Substitutions in a nanobody against a Streptomyces LuxR-type protein

The target is an HTH luxR-type domain-containing protein from Streptomyces.

Target sequence: MAVVVQEHAPDFTALTDREREVLLLLATGEQNRRLARRLGIAERTVRAHTASIVRKLALTSRFEAAIVSHLYADDIRGARG

Starting nanobody, numbered sequentially along the chain: EVQLVESGGGVVQPGGSLRLSCAASGFTSSIKAMYWYRQAAGIERELIASILSTGRTFYVDSVKGRFTISRDNSENTMYLQMNSLRAEDTGLYYCAARTGTYRGGRKVYYRYWGQGTLVTVSS

The two are predicted to dock like this:
Amino acid sequence: MAVVVQEHAPDFTALTDREREVLLLLATGEQNRRLARRLGIAERTVRAHTASIVRKLALTSRFEAAIVSHLYADDIRGARG
Amino acid sequence: EVQLVESGGGVVQPGGSLRLSCAASGFTSSIKAMYWYRQAAGIERELIASILSTGRTFYVDSVKGRFTISRDNSENTMYLQMNSLRAEDTGLYYCAARTGTYRGGRKVYYRYWGQGTLVTVSS
């Protein structure tokens, strides 16, 4: 018999469209330089988006954000509306 | 009834290998993801590997290159192949599974937990 717990997913509607885009890419594990190139923005801007994501979702690190991105990808895409 | 049953834990020397299994049964909703967590004494349970229904996998840095998560073609059993084991890998290893359903027009997620299987790495 398995123990069951109802999950409370992060509120992805708190993110801007750009932040959701960055969040989805964090699951790839790519370095900020490559992410910046893919997004057409500066590395410092990628770091700023990442910091905002971590704060808004009440996460502890970029690493936790990558895990969240992996686990909830469909929900993140759906939050754009 | 829903069951997740871990097996394959045991005592192994540093550098050794173990293969953990998690048999899932009784699920009426599709399993969206399956996970391995571990818990060392005095520490909170930590996610170490996951596999999505799409087959995409994820590993924390401390196990990358040493551990491999997989599912069989029947989708009822998940495995964790653990190679090059270290003393810090000692702990209770839990299988978990995630499902989703709709209630009142809103998507609700459930996480199911197994009982855990003990892995001890010591010389």
């Amino acid at each position: 018999m398995a123990v069951v717990v109802q999950e409370h997913a992060p509120d992805f509607t708190a993110l801007t469209d750009r932040e959701r885009e960055v969040l989805l890419l964090l699951a790839t594990g790519e370095q900020n330089r490559r992410l910046a190139r893919r997004l057409g923005i500066a590395e410092r801007t990628v770091r700023a988006h990442t910091a905002s994501i971590v704060r808004k979702l009440a996460l502890t690190s970029r690493f936790e954000a990558a895990i969240v991105s992996h686990l909830y990808a469909d929900d993140i895409r759906g939050a754009r509306g | 009834e829903v069951q997740l049953v871990e097996s394959g834990g045991g005592v192994v020397q540093p550098g050794g290998s173990l293969r953990l299994s998690c048999a899932a049964s009784g699920f009426t909703s599709s399993i969206k993801a399956m996970y391995w967590y571990r818990q060392a004494a005095g520490i909170e349970r930590e996610l170490i590997a996951s596999i999505l229904s799409t087959g995409r996998t994820f590993y924390v840095d401390s196990v990358k290159g040493r551990f491999t998560i997989s599912r069989d073609n029947s989708e009822n059993t998940m495995y964790l192949q653990m190679n090059s084991l270290r003393a810090e890998d000692t702990g209770l290893y839990y299988c978990a599974a995630r499902t989703g359903t709709y209630r009142g027009g809103r998507k609700v997620y459930y996480r199911y937990w197994g009982q855990g299987t003990l892995v001890t790495v010591s010389s």

Every structure and binding outcome here comes from computation, not experiment.

The first mutant carries p.Gly100Arg in CDR3, where glycine makes no steady target contact. Status of p.Gly100Arg: predicted affinity improves over the starting design, so this becomes the baseline. Arg100 forms a salt bridge with target Asp74, while binder Lys32 and Ser53 gain hydrogen bonds to target His70. The charge pair probably helps seat the neighbouring loops.

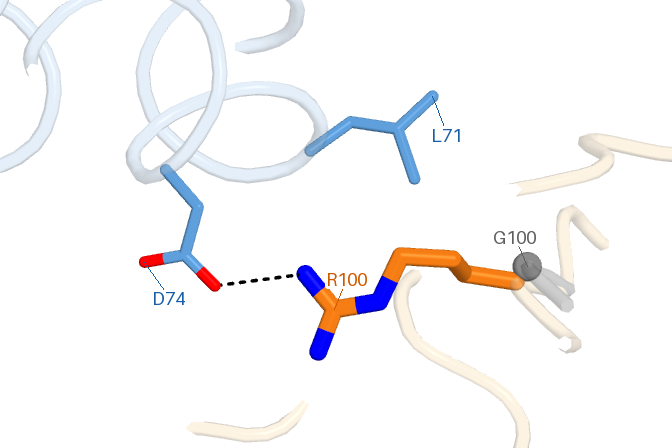
The p.Gly100Arg site with target Leu71 and Asp74, showing the old side chain in gray, the new in orange and target residues in blue. Dashes in these pictures mark polar contacts in a single prediction; a bond that most other predictions lack is treated as absent in the text.

Next comes p.Thr54Arg + p.Arg111Tyr + p.Tyr112Met. Thr54 in CDR2 grazes target His70. In CDR3, Arg111 pairs backbones with target Val5 and salt-bridges Glu7, while Tyr112 rests on target Ala2 and Val4. On this prediction, the trio would make binding far weaker. No reliable pose emerges, so contacts cannot explain the loss.

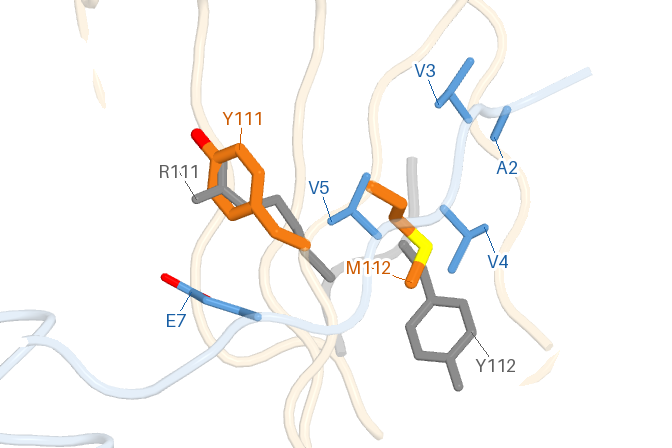
Substitutions p.Arg111Tyr + p.Tyr112Met with target Ala2, Val4, Val5 and Glu7.

In CDR2, p.Leu52Gln + p.Phe58Tyr replaces a leucine lying against target His70 and a phenylalanine touching target Gly29, Phe63 and Ala66. Relative to the baseline, the pair is predicted to make the nanobody a far poorer binder. Its placement is uncertain, but added polarity may suit this largely nonpolar patch badly.

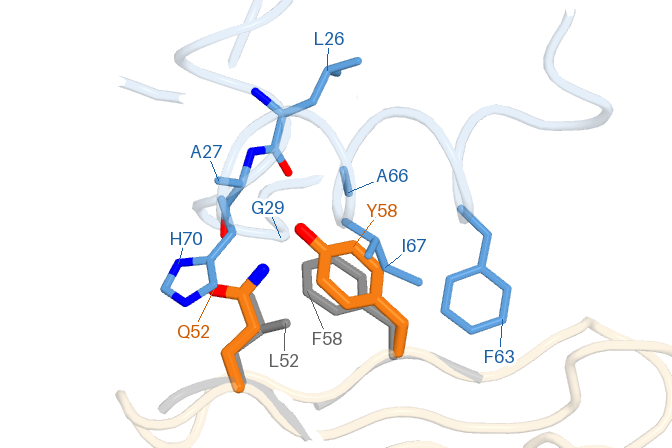
Substitutions p.Leu52Gln + p.Phe58Tyr with target Gly29, Phe63, Ala66 and His70.

The mutant p.Arg98Trp + p.Arg100Tyr + p.Tyr109Lys alters CDR3. Arg98 and Arg100 form salt bridges with target Glu7 and Asp74 respectively, and Tyr109 contacts target Glu7, Leu71, Tyr72 and Asp75. For this variant, predicted binding deteriorates sharply. There is no dependable structure to inspect, though removing both arginines from an acidic surface is a plausible cause.

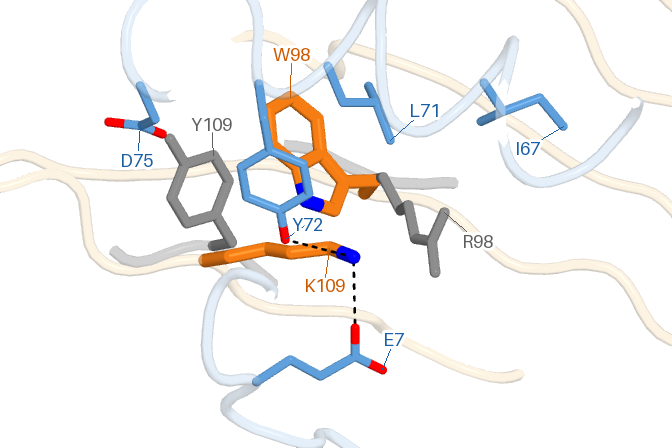
Substitutions p.Arg98Trp + p.Tyr109Lys with target Glu7, Leu71, Tyr72 and Asp75.

On its own, p.Arg111Thr changes the CDR3 arginine that meets target Val5 and Glu7. After this substitution, the binder is expected to lose affinity relative to the baseline. Thr111 keeps the backbone pairing but offers Glu7 a hydrogen bond in place of a salt bridge, and binder Arg98 loses its own bridge to that glutamate. Weaker charge attraction probably contributes.

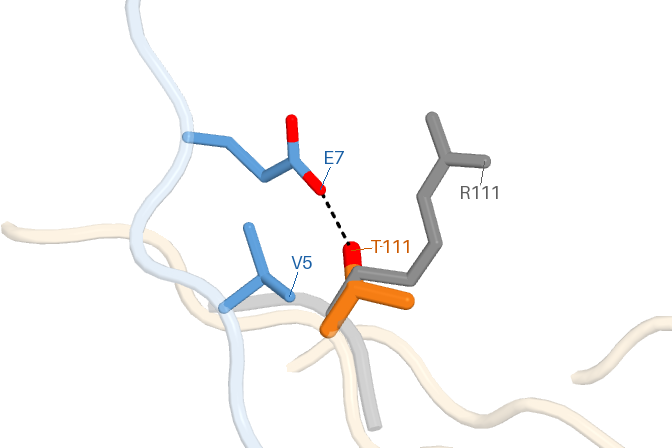
The p.Arg111Thr site with target Val5 and Glu7.

In p.Arg56Thr + p.Val108Glu, the outgoing CDR2 arginine hydrogen-bonds to the backbone of target Thr28 and touches Gly29, while the CDR3 valine rests on target Gln6. Status of the pair: predicted affinity improves, and both substitutions join the baseline. Thr56 only brushes target Ala27, Thr28 and Gly29, and Glu108 hardly reaches target Gln6. These lighter contacts do not explain the gain.

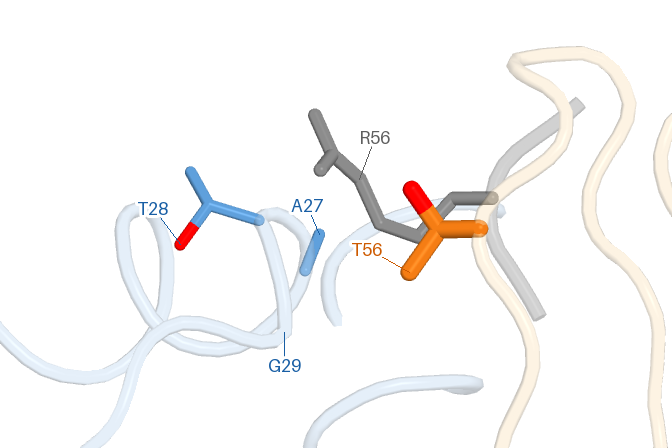
The p.Arg56Thr site with target Ala27, Thr28 and Gly29.

The mutant p.Lys32His + p.Thr56Ile changes that threonine along with a CDR1 lysine, which makes a backbone hydrogen bond to target His70 and leans on Leu71. On this prediction, the pair would make binding weaker. His32 keeps both contacts and Ile56 settles against target Thr28, leaving the cause unclear.

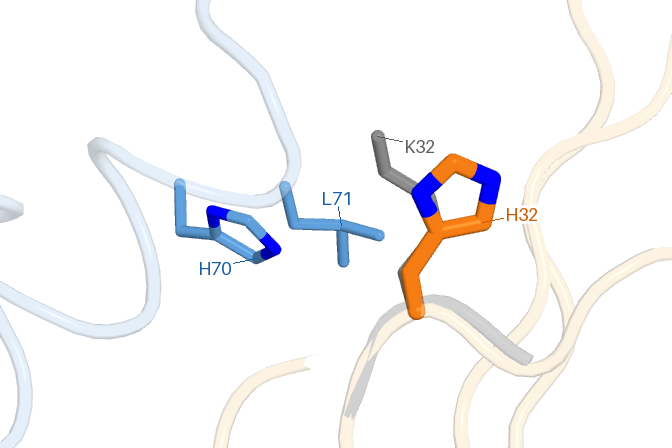
The p.Lys32His site with target His70 and Leu71.

Within CDR2, p.Leu52Ile + p.Ser53Ala + p.Thr56Arg replaces the lightly engaged threonine and two partners of target His70: Leu52 packs against it and Ser53 hydrogen-bonds to it. Relative to the baseline, the modelled result is a far poorer binder. Ile52 still meets the histidine and Arg56 regains its bond to target Thr28, but Ala53 lacks serine's hydroxyl, and binder Phe58 leaves target Gly29. The missing hydrogen bond may matter, although no mutant isolates it.

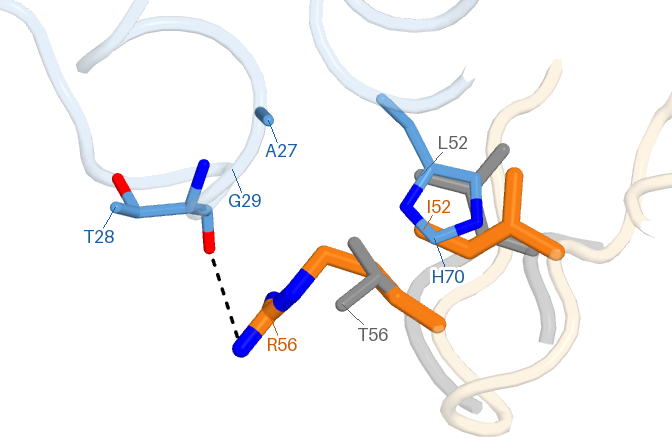
Substitutions p.Leu52Ile + p.Thr56Arg with target Ala27, Thr28, Gly29 and His70.

The combination p.Tyr35Arg + p.Phe58Leu + p.Tyr112Phe changes an aromatic residue in each CDR. Tyr35 sits on target Ile67, Phe58 on target Gly29, Phe63 and Ala66, and Tyr112 on target Ala2 and Val4. For this variant, binding is expected to deteriorate greatly. Arg35 adds a salt bridge to target Glu64, Leu58 trades target Gly29 for Ile67, and Phe112 keeps the tyrosine's contacts. Placing a charge against nonpolar Ile67 may cost more than the bridge returns.

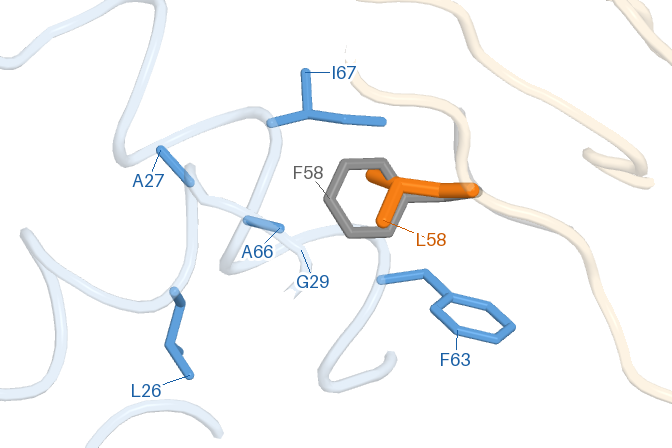
The p.Phe58Leu site with target Gly29, Phe63, Ala66 and Ile67.

With p.Thr56Gly, CDR2 gives up the side chain that skims target Ala27, Thr28 and Gly29. After this substitution, the binder is predicted to show a large loss in affinity. Gly56 makes no lasting contact. Since threonine touches so little, the cost may come from glycine making the loop more flexible.

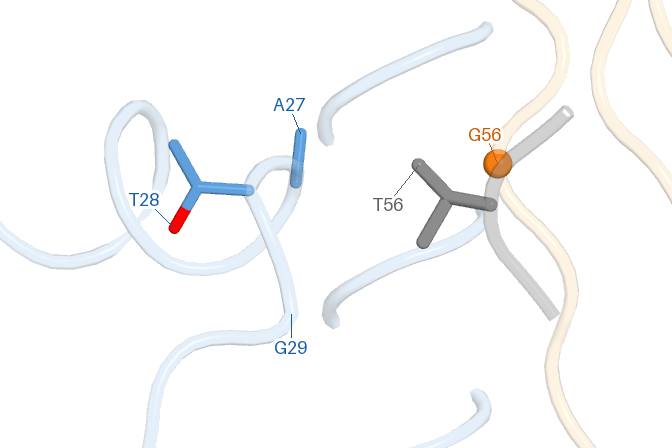
The p.Thr56Gly site with target Ala27, Thr28 and Gly29.

In CDR3, p.Tyr109Met replaces a tyrosine that pairs backbones with target Glu7, lies against Glu7, Leu71 and Tyr72, and hydrogen-bonds to Asp75. Status of p.Tyr109Met: computed affinity is greatly diminished versus the baseline. Methionine keeps the backbone pairing and most of the packing, but the Asp75 bond disappears, as does the bridge from binder Arg100 to target Asp74. This acidic patch seems to need a polar partner.

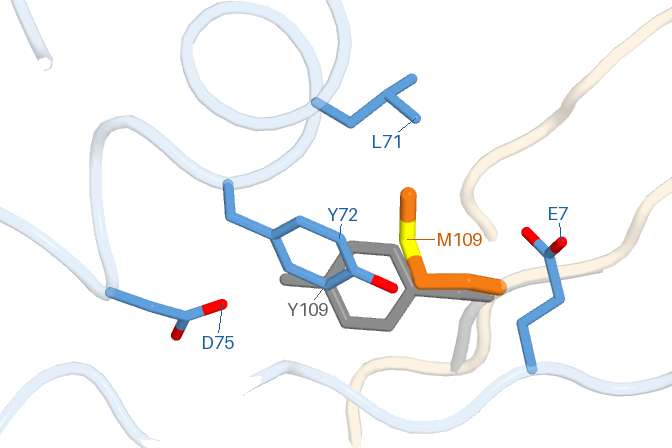
The p.Tyr109Met site with target Glu7, Leu71, Tyr72 and Asp75.

The same tyrosine changes in p.Tyr35Phe + p.Arg98Asn + p.Tyr109Arg, together with Tyr35, which rests on target Ile67, and Arg98, which salt-bridges target Glu7 and touches Leu71. On this prediction, the trio would make binding far stronger, and it becomes the baseline. Phe35 stays on target Ile67, and Asn98 hydrogen-bonds to target Glu7. Arg109 keeps its backbone pairing, forms a salt bridge with target Asp75 and bonds to the backbone of Leu71, while binder Arg111 loses its bridge to target Glu7. The new charge pair is an appealing explanation, but the credit belongs to the three substitutions together.

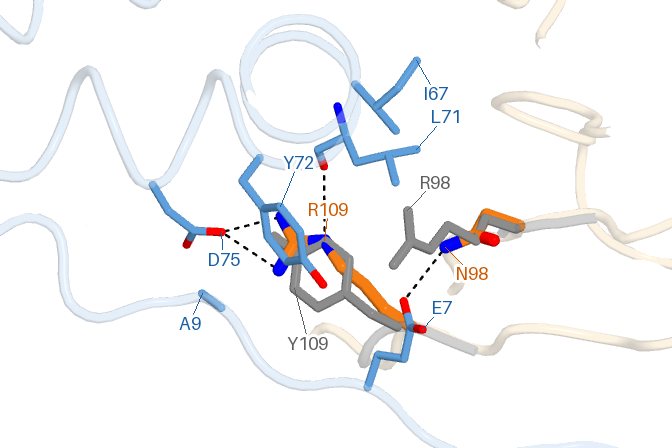
Substitutions p.Arg98Asn + p.Tyr109Arg with target Glu7, Leu71, Tyr72 and Asp75.

In p.Ala33Gly + p.Arg111Glu, the CDR1 alanine being replaced just reaches target Leu71, and the arginine still pairs with target Val5 and lies along Glu7. Relative to the baseline, the pair makes a far poorer predicted binder. No trustworthy pose results. Repulsion between Glu111 and target Glu7 is plausible, as is a loosened CDR1.

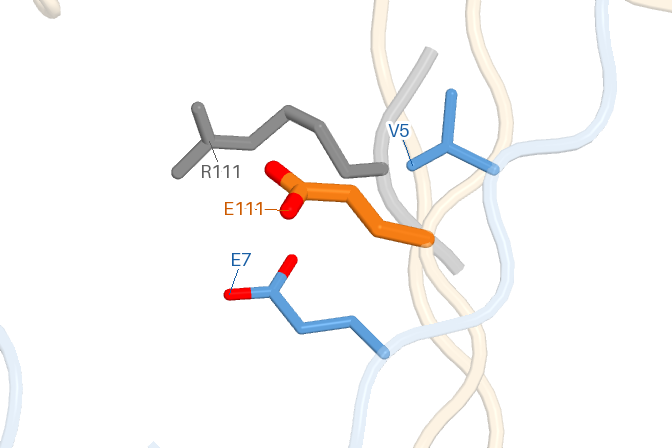
The p.Arg111Glu site with target Val5 and Glu7.

The substitution p.Phe35Trp enlarges the CDR1 ring that sits on target Ile67. For this variant, modelled binding deteriorates steeply. Trp35 also reaches target Leu71, and binder Arg111 recovers its salt bridge with target Glu7, so the contacts do not account for the drop. The larger ring may simply fit poorly.

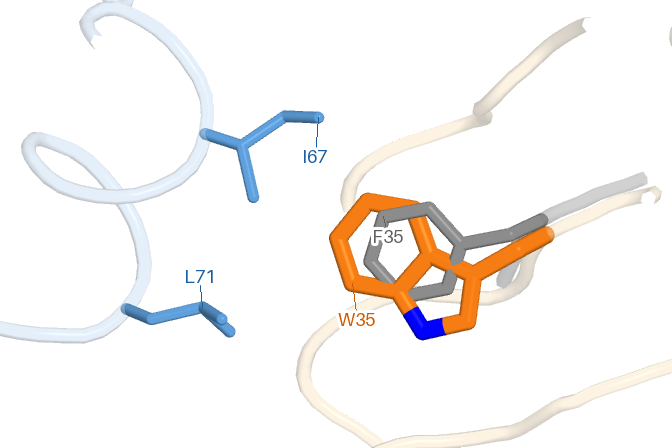
The p.Phe35Trp site with target Ile67 and Leu71.

With p.Arg111Asn, a short amide replaces the CDR3 arginine beside target Val5 and Glu7. After this substitution, the binder is expected to show a large loss in affinity. Asn111 keeps both contacts and adds a hydrogen bond to the glutamate. The baseline has no salt bridge here to lose, so arginine's value may lie in its length or its longer-range charge attraction, which would also fit the threonine result.

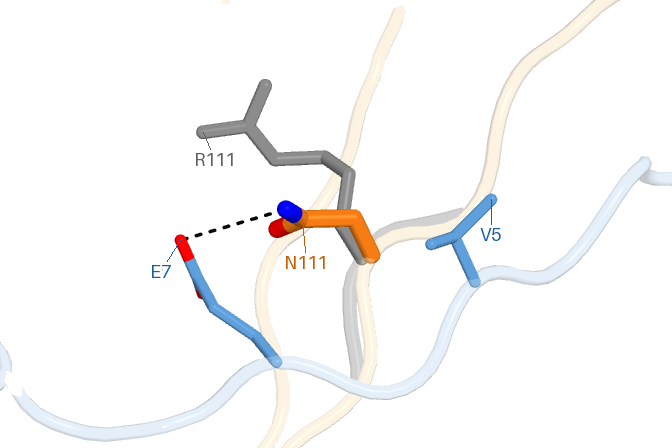
The p.Arg111Asn site with target Val5 and Glu7.

The mutant p.Phe35Tyr + p.Phe58Leu changes the CDR1 ring on target Ile67 and the CDR2 ring on target Ala27, Gly29, Phe63 and Ala66. Status of the pair: predicted affinity is roughly retained, and the baseline stands. Tyr35 still touches target Ile67, while Leu58 keeps only target Phe63. Leucine thus appears tolerable, hinting that its companions cause the loss in the earlier triple mutant, though the backgrounds differ.

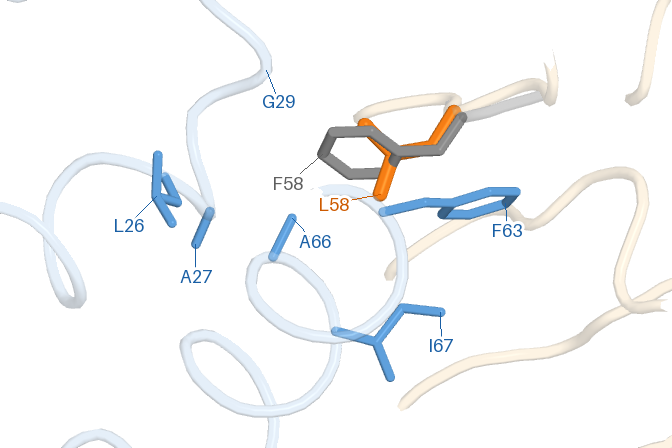
The p.Phe58Leu site with target Ala27, Gly29, Phe63 and Ala66.

The best design overall carries p.Tyr35Phe + p.Arg56Thr + p.Arg98Asn + p.Gly100Arg + p.Val108Glu + p.Tyr109Arg and is predicted to bind far better than the start, with a confidently modelled interface.

Its sequence: EVQLVESGGGVVQPGGSLRLSCAASGFTSSIKAMFWYRQAAGIERELIASILSTGTTFYVDSVKGRFTISRDNSENTMYLQMNSLRAEDTGLYYCAANTRTYRGGRKERYRYWGQGTLVTVSS

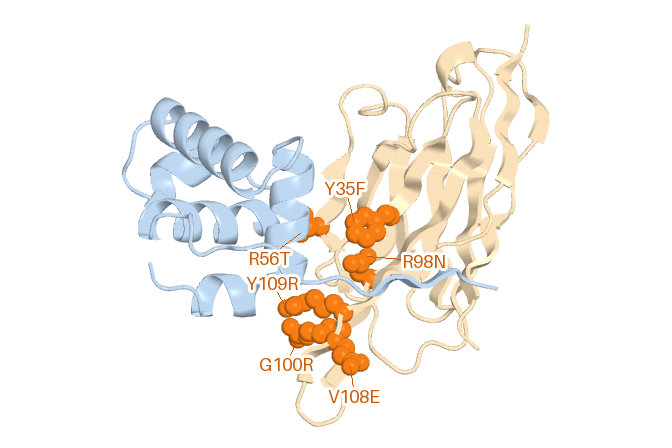
The whole final complex, with the target pale blue, the binder pale orange and side chains that differ from the start as orange spheres.

The predictions favor a binder whose residues 109, 111 and 113 pair backbones with target Glu7, Val5 and Val3, with binder Tyr110 and Tyr112 packing alongside. They favor arginine at binder positions 100, 109 and 111, facing target Asp74, Asp75 and Glu7, while neutral asparagine serves at 98. On the target's helical face, they favor a phenylalanine-sized ring at binder position 35 against Ile67, a hydrophobic residue at 58 against Phe63, and binder Leu52 and Ser53 beside target His70. Threonine is the preferred residue at binder position 56 despite its slight contact.

The clearest things to avoid in the binder, each tested alone, are tryptophan at 35, glycine at 56, methionine at 109 and short neutral side chains at 111. Extra contacts do not by themselves raise predicted affinity; matching charge and size to each site appears to matter more.